# Fitting a helical minibinder to a Bacteroidota sorting domain

How can a binder cover a patch of aromatic and aliphatic side chains when charged groups lie all around it? Nonpolar surface gains from shedding water, while a charge pays for burial unless it finds a partner. The strands and adjoining loop of this target, a secretion system C-terminal sorting domain-containing protein from unclassified Bacteroidota, pose that problem.

Target sequence: MFPETSSQPCLYQNYPNPFYYSTKISYSFNEPGFVTLNIYDLQGRKIKSLVNEFQKAGTFSVIVGGSELTTGIYFYKMEVGNEYMDVKKLILLR

Starting binder, 83 residues: EERRRRLREFFRRLERVDISGYSSRERRAFRREVRRRLRSFVSEDGAEVLAAAIVIELGEGSPEERREFIREVYEALLRALER

This is the structural model for those sequences.
Amino acid sequence: MFPETSSQPCLYQNYPNPFYYSTKISYSFNEPGFVTLNIYDLQGRKIKSLVNEFQKAGTFSVIVGGSELTTGIYFYKMEVGNEYMDVKKLILLR
Amino acid sequence: EERRRRLREFFRRLERVDISGYSSRERRAFRREVRRRLRSFVSEDGAEVLAAAIVIELGEGSPEERREFIREVYEALLRALER
């Protein structure tokens, strides 16, 4: 078996994007691990914590409401374990 | 003052960089350097996110898309410094 290195987690682009009211962020991974998923603004400030827990393997999603944010460009970062990290751009229009 | 000047100079250089031909190792090294430079302006976590975002845009965007993105990040950081 492989050691617990980053497998091939996949952070998907949110849909819809851009969005007006709400969007869904989805991700998957093949081995259990501790997952963090956070939203950041253009100044690099963490403005929302969406996931911060251990999860078993599978495909997951979370909903982000536009009322929680102001119009603009944001980023969301997923980390799994100590090695995997990915970042995607999220765009809110109003 | 000094921070605003450093920010302007750093982002001016970023507008001219082309990393589309970089290997994975080269992109990681570039991201680390961008993160290091950004730590003067944002939190450690923020520097990591913004550096990753910049590398993605510089590696995948058209020249116009790269400039627009770089300008937007610069202006956002400048506004944070001017308060």
């Amino acid at each position: 078996m492989f050691p617990e290195t980053s497998s091939q987690p996949c952070l998907y682009q949110n849909y819809p994007n851009p969005f007006y009211y709400s969007t869904k962020i989805s991700y998957s991974f093949n081995e259990p691990g501790f997952v963090t998923l956070n939203i950041y603004d253009l100044q690099g400030r963490k403005i929302k914590s969406l996931v911060n827990e251990f999860q078993k393997a599978g495909t997951f999603s979370v909903i982000v409401g536009g009322s929680e944010l102001t119009t603009g460009i944001y980023f969301y970062k997923m980390e799994v374990g100590n090695e995997y990290m990915d970042v995607k751009k999220l765009i809110l229009l109003r | 003052e000094e921070r605003r000047r450093r920010l302007r100079e750093f982002f001016r250089r970023l507008e001219r960089v082309d990393i589309s031909g970089y290997s994975s190792r080269e992109r990681r090294a570039f991201r680390r350097e961008v993160r290091r430079r950004l730590r003067s302006f944002v939190s450690e976590d923020g520097a990591e996110v913004l550096a990753a975002a910049i590398v993605i845009e510089l590696g995948e965007g058209s020249p116009e898309e790269r400039r627009e993105f770089i300008r937007e990040v610069y202006e956002a950081l400048l506004r944070a410094l001017e308060r």

All structures here are computed, and every verdict on binding comes from a prediction rather than a measurement.

The binder starts with helix 3 against the target's Tyr40, Phe75, Lys77, Val87 and Lys89, while helix 4 meets Phe75 and the loop residues Leu42 and Gln43. Each round makes one or two swaps in the running best binder and is compared with it.

## Round 1: Ala76Asp

Q: What happens when Ala76 in helix 4 becomes aspartate?

A: Predicted affinity is far lower. Ala76 rests against target Leu42 and makes a backbone hydrogen bond to Gln43. Aspartate keeps only the Leu42 contact, and binder Val49 and Leu50 come away from target Phe75. A charge beside a nonpolar leucine probably unsettles the wider fit.

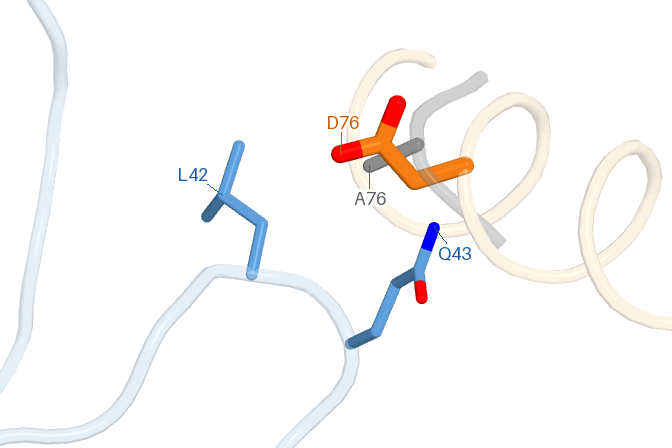
Ala76Asp near Leu42 and Gln43, with the old side chain gray, the new one orange and target residues blue. Each close-up shows one of several predicted models, with close polar atoms joined by dashes; the text follows the consensus of the predictions, so the two can differ.

## Round 2: Val49Ser + Leu77Phe

Q: How does the binder fare with serine in helix 3 and phenylalanine in helix 4?

A: The pair is predicted to weaken binding greatly. Val49 lay against target Tyr40, Phe75 and Lys77, and binder Leu77 against target Gln43. The variant cannot be placed reliably. Losing valine's nonpolar surface is a plausible cause, though neither swap is tested alone.

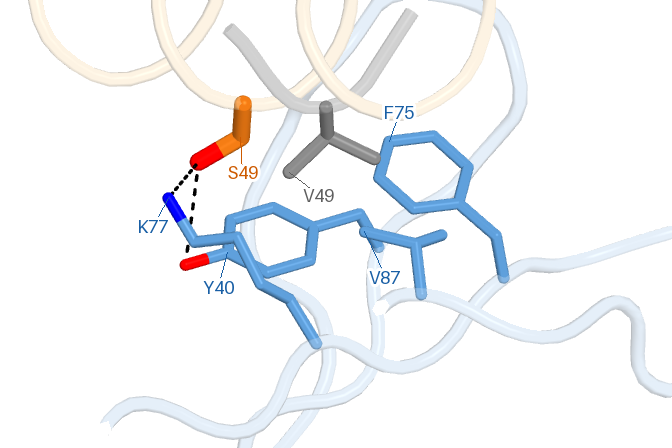
Val49Ser with target Tyr40, Phe75, Lys77 and Val87.

## Round 3: Asp45Ile + Ala80Ser

Q: What follows from turning an acid nonpolar and giving an alanine a hydroxyl?

A: The result is computed to be strongly unfavorable, with no dependable pose. Asp45 touched and hydrogen-bonded to target Tyr40 and formed a salt bridge with Lys77. Isoleucine can supply neither polar interaction, which may explain the loss, but changing Ala80 beside target Gln43 could contribute.

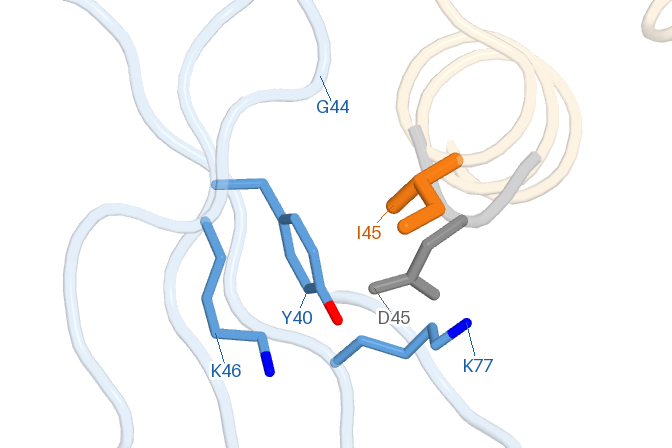
Asp45Ile with target Tyr40, Gly44, Lys46 and Lys77.

## Round 4: Asp45His + Leu50Ile

Q: Do histidine and isoleucine suit these helix 3 positions?

A: Predicted affinity falls steeply, and the binder's placement becomes uncertain. Histidine lacks the negative charge that paired with target Lys77. Isoleucine branches closer to the backbone than leucine and may fit less well against target Gly44 and Phe75. Either could be responsible.

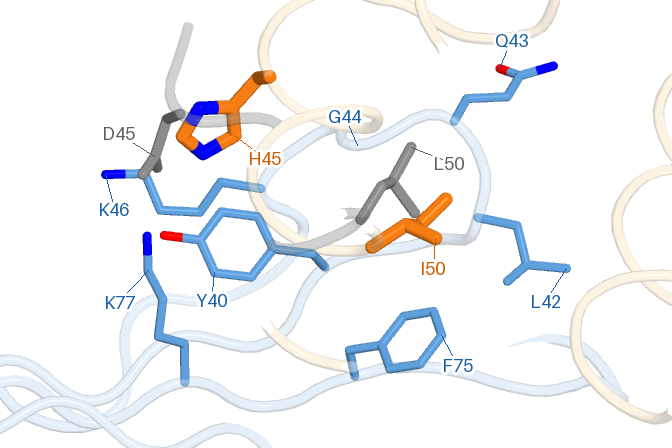
Asp45His + Leu50Ile with target residues including Tyr40, Gly44, Phe75 and Lys77.

## Round 5: Val49Phe + Leu50Phe

Q: What do two neighboring aromatic rings do in helix 3?

A: They are predicted to weaken binding sharply. Between them, Val49 and Leu50 covered target Tyr40, Gly44, Phe75 and Lys77, whereas the variant has no trustworthy pose. Phenylalanine is also nonpolar, so the likely difficulty is size or shape at one or both positions.

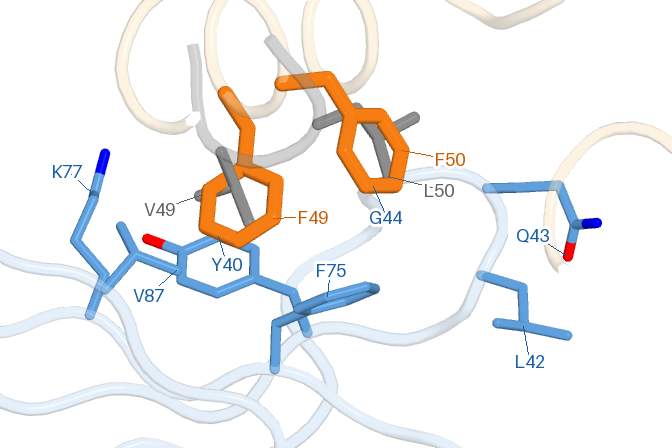
Val49Phe + Leu50Phe with target residues including Tyr40, Gly44, Phe75 and Lys77.

## Round 6: Leu50Lys + Glu72Lys

Q: What is the effect of a new lysine in each of helices 3 and 4?

A: It is computed to be highly unfavorable, leaving the pose unresolved. Leu50 sat on target Gly44 and Phe75, while Glu72 only grazed target Leu42 and Ile73. Burying a charge at position 50 is the likelier cost, although the pair cannot establish that.

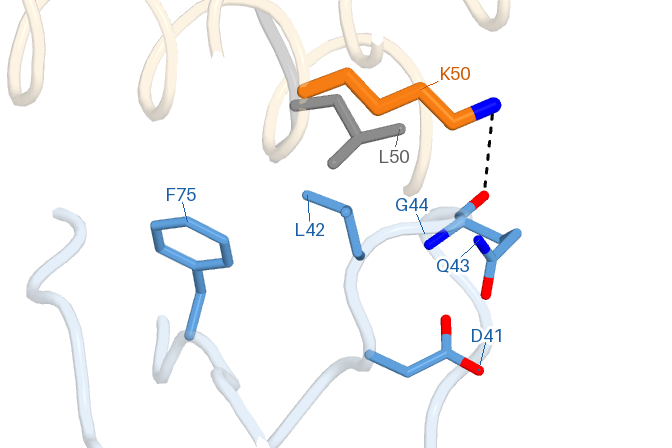
Leu50Lys with target Asp41, Leu42, Gln43, Gly44 and Phe75.

## Round 7: Ala53Asp

Q: How does aspartate compare with alanine at this helix 3 position?

A: Predicted affinity is much lower, and no reliable complex emerges. The methyl group of Ala53 lay against target Phe75. A larger, charged group would presumably have to give up water there with nothing to compensate it.

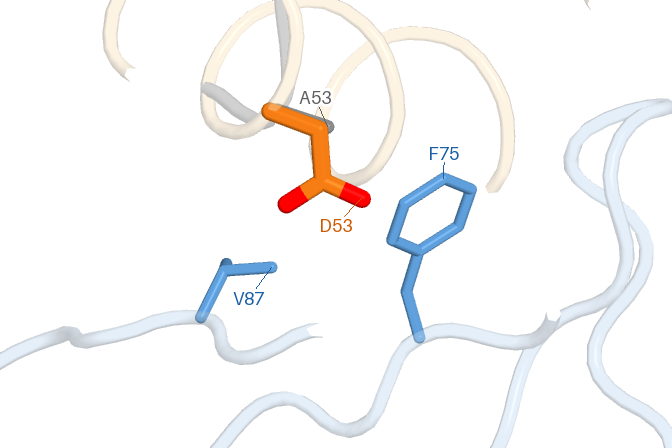
Ala53Asp overlaid on the earlier design's pose, with target Phe75 and Val87.

## Round 8: Glu48Asp + Leu77Lys

Q: What comes of shortening an acid in helix 3 and adding a base in helix 4?

A: Binding is predicted to weaken greatly, so the starting design remains the running best. Asp48 keeps the salt bridge to target Lys77, and the binder's new lysine trades leucine's packing on target Gln43 for a hydrogen bond to its backbone. However, binder Val49 and Leu50 lose target Phe75, and binder Ala76 loses target Leu42. The new bond apparently cannot repay that lost packing.

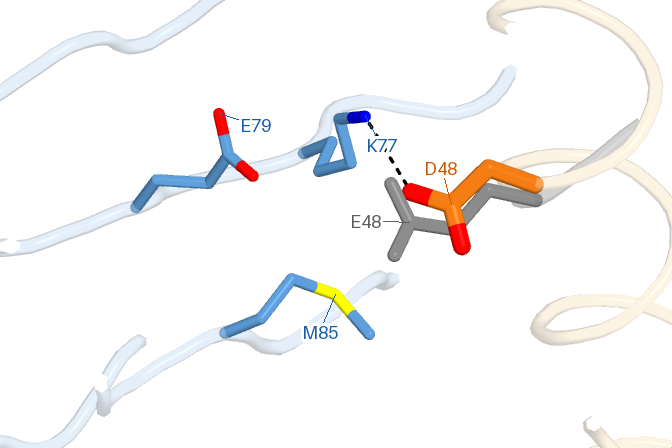
Glu48Asp with target Lys77, Glu79 and Met85.

## Round 9: Ile56Arg

Q: What happens when Ile56 in helix 3 becomes arginine?

A: The swap is predicted to strengthen binding and is carried forward. Isoleucine only brushed target Val87. Arginine reaches far enough to hydrogen-bond to that residue's backbone and form a salt bridge with target Asp86. These gains seem to outweigh the nearby positive charge of target Lys88.

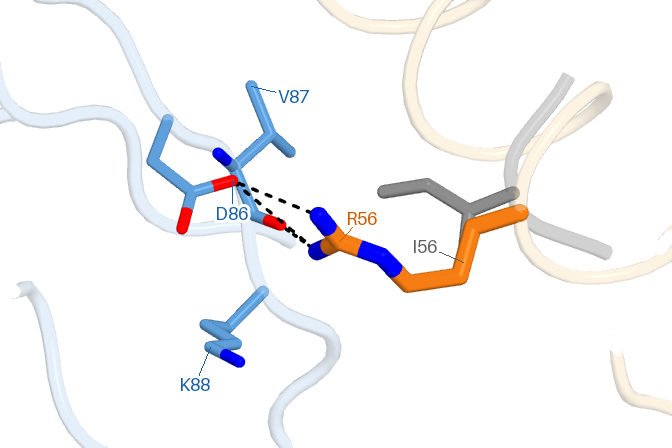
Ile56Arg with target Asp86, Val87 and Lys88.

## Round 10: Ser40Gly + Arg56Ile

Q: How does glycine in helix 2 fare alongside a return to isoleucine at 56?

A: Predicted affinity is lower, and Arg56 stays. Binder position 40 has no lasting target contact in either form, while Ile56 gives up the bonds to target Asp86 and Val87. Given round 9, the reversal probably accounts for the drop.

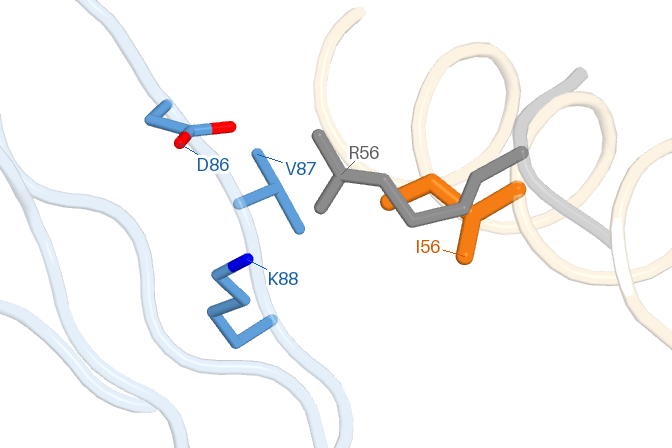
Arg56Ile with target Asp86, Val87 and Lys88.

## Round 11: Glu72Ala + Arg83Gln

Q: What follows from removing one charge in helix 4 and another at the binder's end?

A: The pair is computed to be favorable, and both swaps join the running best. Glu72 skimmed target Leu42 and Ile73, and Ala72 skims only Leu42. Binder position 83 has no persistent contact before or after. Taking an acid away from nonpolar surface may help, but the contacts do not clearly explain the gain.

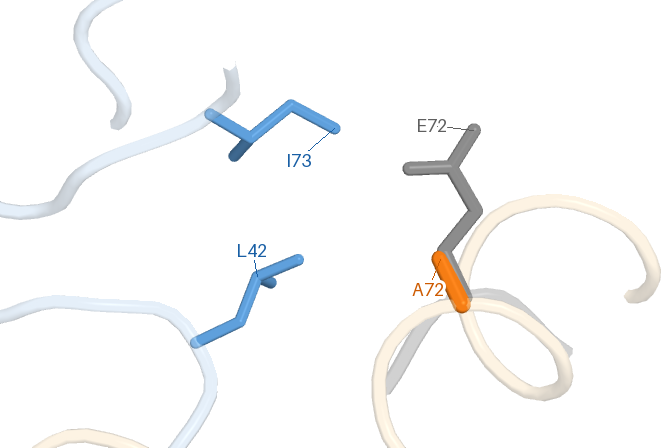
Glu72Ala with target Leu42 and Ile73.

## Round 12: Asp45Tyr + Val49Trp

Q: Do tyrosine and tryptophan suit successive turns of helix 3?

A: They are predicted to weaken binding severely, and the variant has no convincing placement. Tyrosine cannot replace the salt bridge from Asp45 to target Lys77, and tryptophan may crowd the space valine occupied among target Tyr40, Phe75 and Lys77. The two effects cannot be separated here.

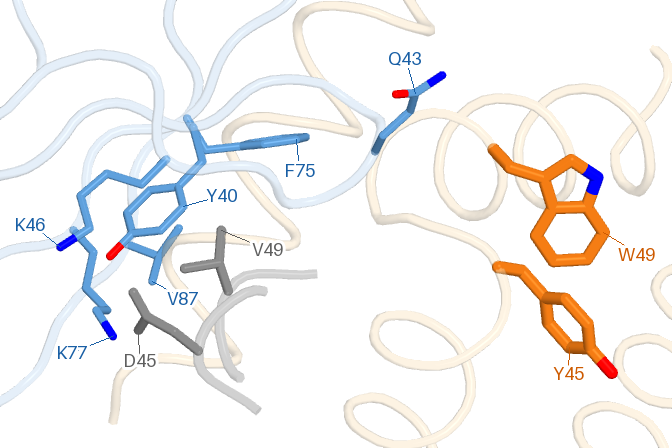
Asp45Tyr + Val49Trp overlaid on the earlier design's pose, with target residues including Tyr40, Phe75 and Lys77.

## Round 13: Glu48Met + Glu57Asp

Q: What if one helix 3 glutamate becomes nonpolar and another becomes shorter?

A: Predicted affinity is lower. In the running best, Glu48 pairs with target Lys77, touches Met85 and lies near the like charge of Glu79. Methionine keeps only the Met85 contact, while Asp57 preserves the salt bridge to target Lys89. The Lys77 bridge may be worth more than relief from repulsion, though the shorter acid could also matter.

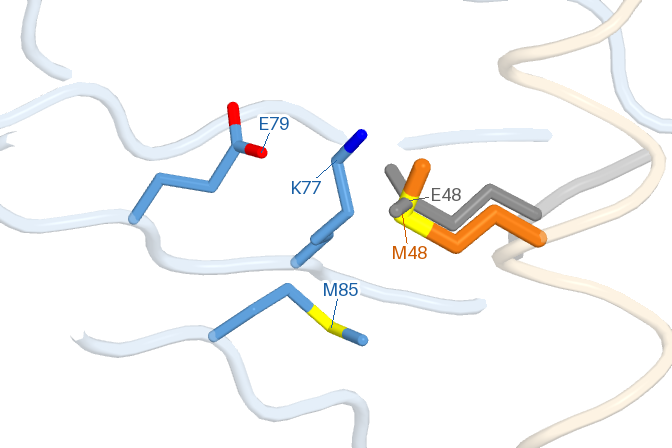
Glu48Met with target Lys77, Glu79 and Met85.

## Round 14: Gly46His + Arg56Trp

Q: How does helix 3 respond to histidine and tryptophan at these positions?

A: The combination is computed to be very unfavorable, and the binder docks differently. Gly46 scarcely met target Gly44, whereas His46 contacts target Tyr20 and Leu93 and hydrogen-bonds to the Arg94 backbone. Trp56 lacks arginine's bonds to target Asp86 and Val87 and lies on Leu42, Ile73, Phe75 and Lys89. The new contacts apparently do not make up for the arrangement they replace.

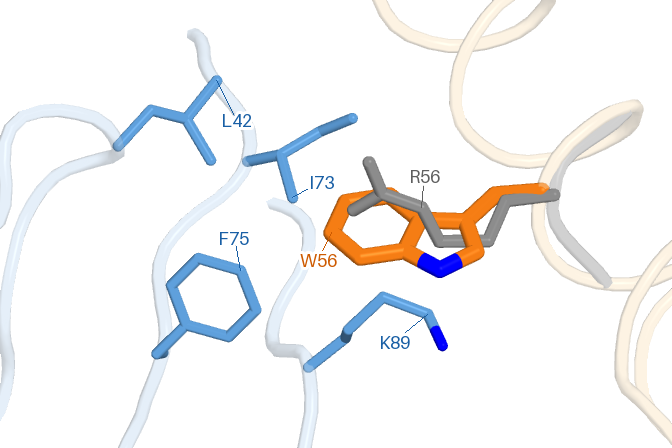
Arg56Trp with the earlier binder overlaid on the variant's pose, beside target Leu42, Ile73, Phe75 and Lys89.

## Round 15: Glu64Ala

Q: What does trimming this helix 4 glutamate to alanine do?

A: Predicted affinity is essentially unchanged, and the swap is not kept. Neither side chain makes sustained contact with the target, which suggests that this charge matters little to the interface.

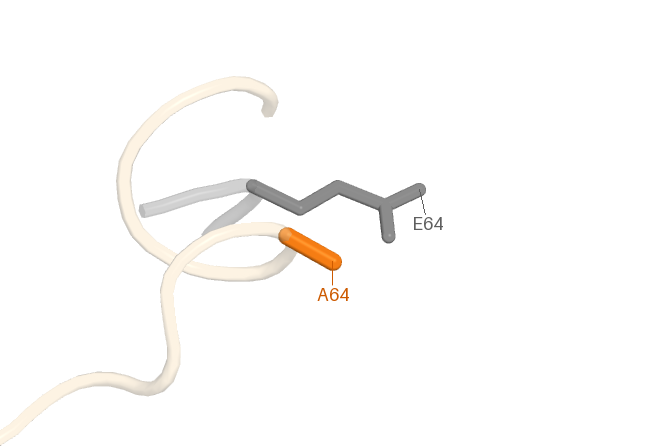
Glu64Ala, with no target residue close enough to be drawn.

## Round 16: Ala52Lys + Ala53Gln

Q: What comes of giving two adjacent helix 3 alanines long polar side chains?

A: Binding is predicted to be far weaker, with no well-defined pose. Ala52 sat against target Val87 and Ala53 against target Phe75. Such close nonpolar contacts probably leave little room for larger polar groups. Round 7 supports that reading for position 53, but position 52 is not tested alone.

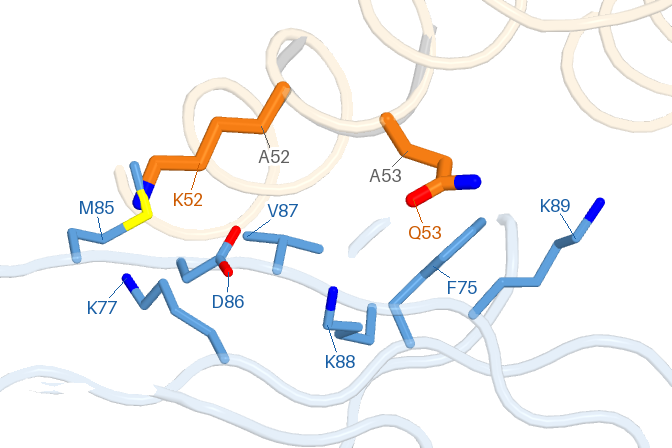
Ala52Lys + Ala53Gln overlaid on the earlier design's pose, with target residues including Phe75 and Val87.

## Round 17: Leu50Pro + Phe69Val

Q: How does the binder fare with proline in helix 3 and valine in helix 4?

A: Predicted affinity drops sharply. Pro50 keeps target Gly44 but loses Phe75, while Val69 still meets target Phe75 and Lys89. Binder Glu68 gains packing on target Ile73 and a salt bridge to Lys89, and binder Ala72 settles on target Leu42. Yet binder Asp45 loses its hold on target Tyr40 and Lys77. Proline, which lacks a backbone amide hydrogen, may distort helix 3.

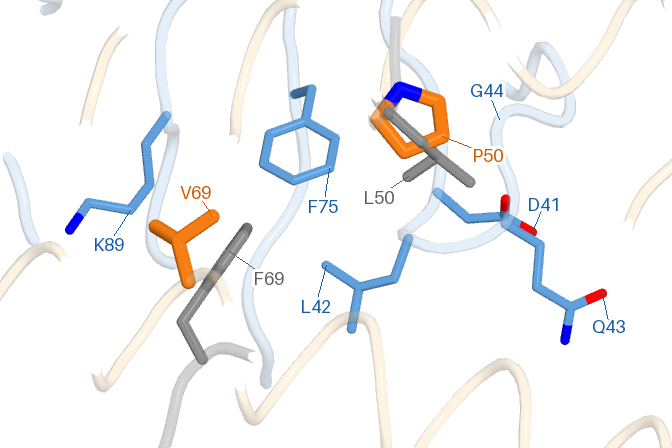
Leu50Pro + Phe69Val with target residues including Gly44, Phe75 and Lys89.

## Round 18: Phe69Leu + Ala80Arg

Q: What is the effect of leucine and arginine at these helix 4 positions?

A: Predicted affinity is higher, and both swaps are kept. Leu69 stays on target Phe75 but no longer touches Lys89. Arg80 lies against target Gln43, as alanine did, now with the like charge of target Arg45 nearby. Binder Ala72 also closes onto target Leu42. Helix 4 may sit better, but the contacts neither fully explain the gain nor assign it to one swap.

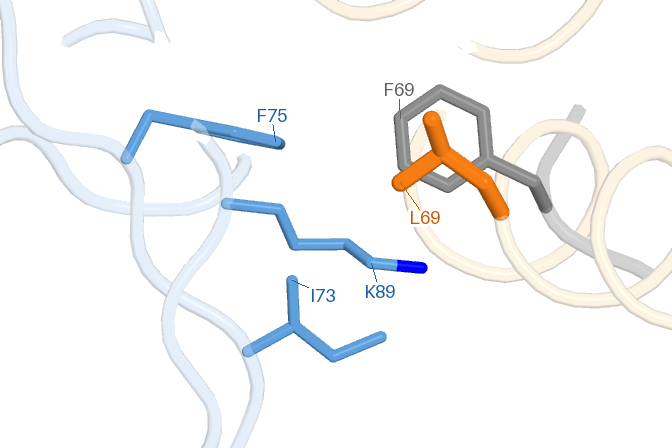
Phe69Leu with target Ile73, Phe75 and Lys89.

## What this target wants from a binder

The best design overall carries Ile56Arg + Phe69Leu + Glu72Ala + Ala80Arg + Arg83Gln. Its interface is modelled with confidence, and its predicted affinity is far higher than the starting binder's.

Final sequence: EERRRRLREFFRRLERVDISGYSSRERRAFRREVRRRLRSFVSEDGAEVLAAAIVRELGEGSPEERRELIRAVYEALLRRLEQ

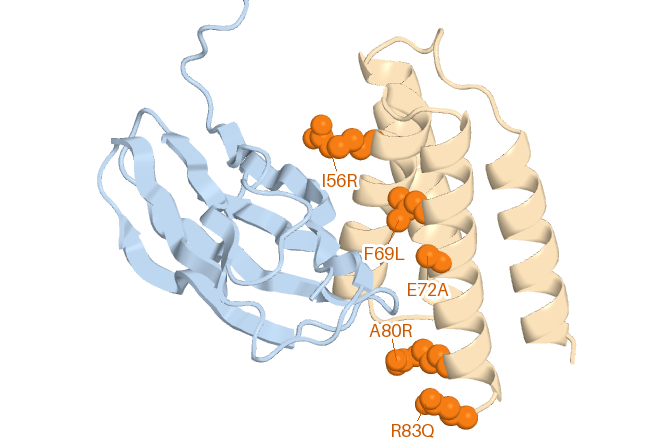
The final complex, with the target pale blue, the binder pale orange and side chains that differ from the start as orange spheres.

The predictions favor a center of modestly sized nonpolar side chains: binder Val49, Leu50, Ala53 and Leu69 around target Phe75, and binder Ala52 on target Val87. Along helix 4, Ala72 and Ala76 meet target Leu42, while Leu77 and Arg80 rest on target Gln43.

Around that center they favor matched charges: binder Asp45 and Glu48 for target Lys77, an acid at binder position 57 for target Lys89, and binder Arg56 for target Asp86 and the Val87 backbone. Arg56 is the only gain traced to a single swap.

They argue against aspartate at binder positions 53 and 76. On the less direct evidence of paired swaps, they also disfavor removing the acids at 45 and 48, putting bulky rings or polar groups at 49 and 50, enlarging the alanines at 52 and 53, and placing proline at 50.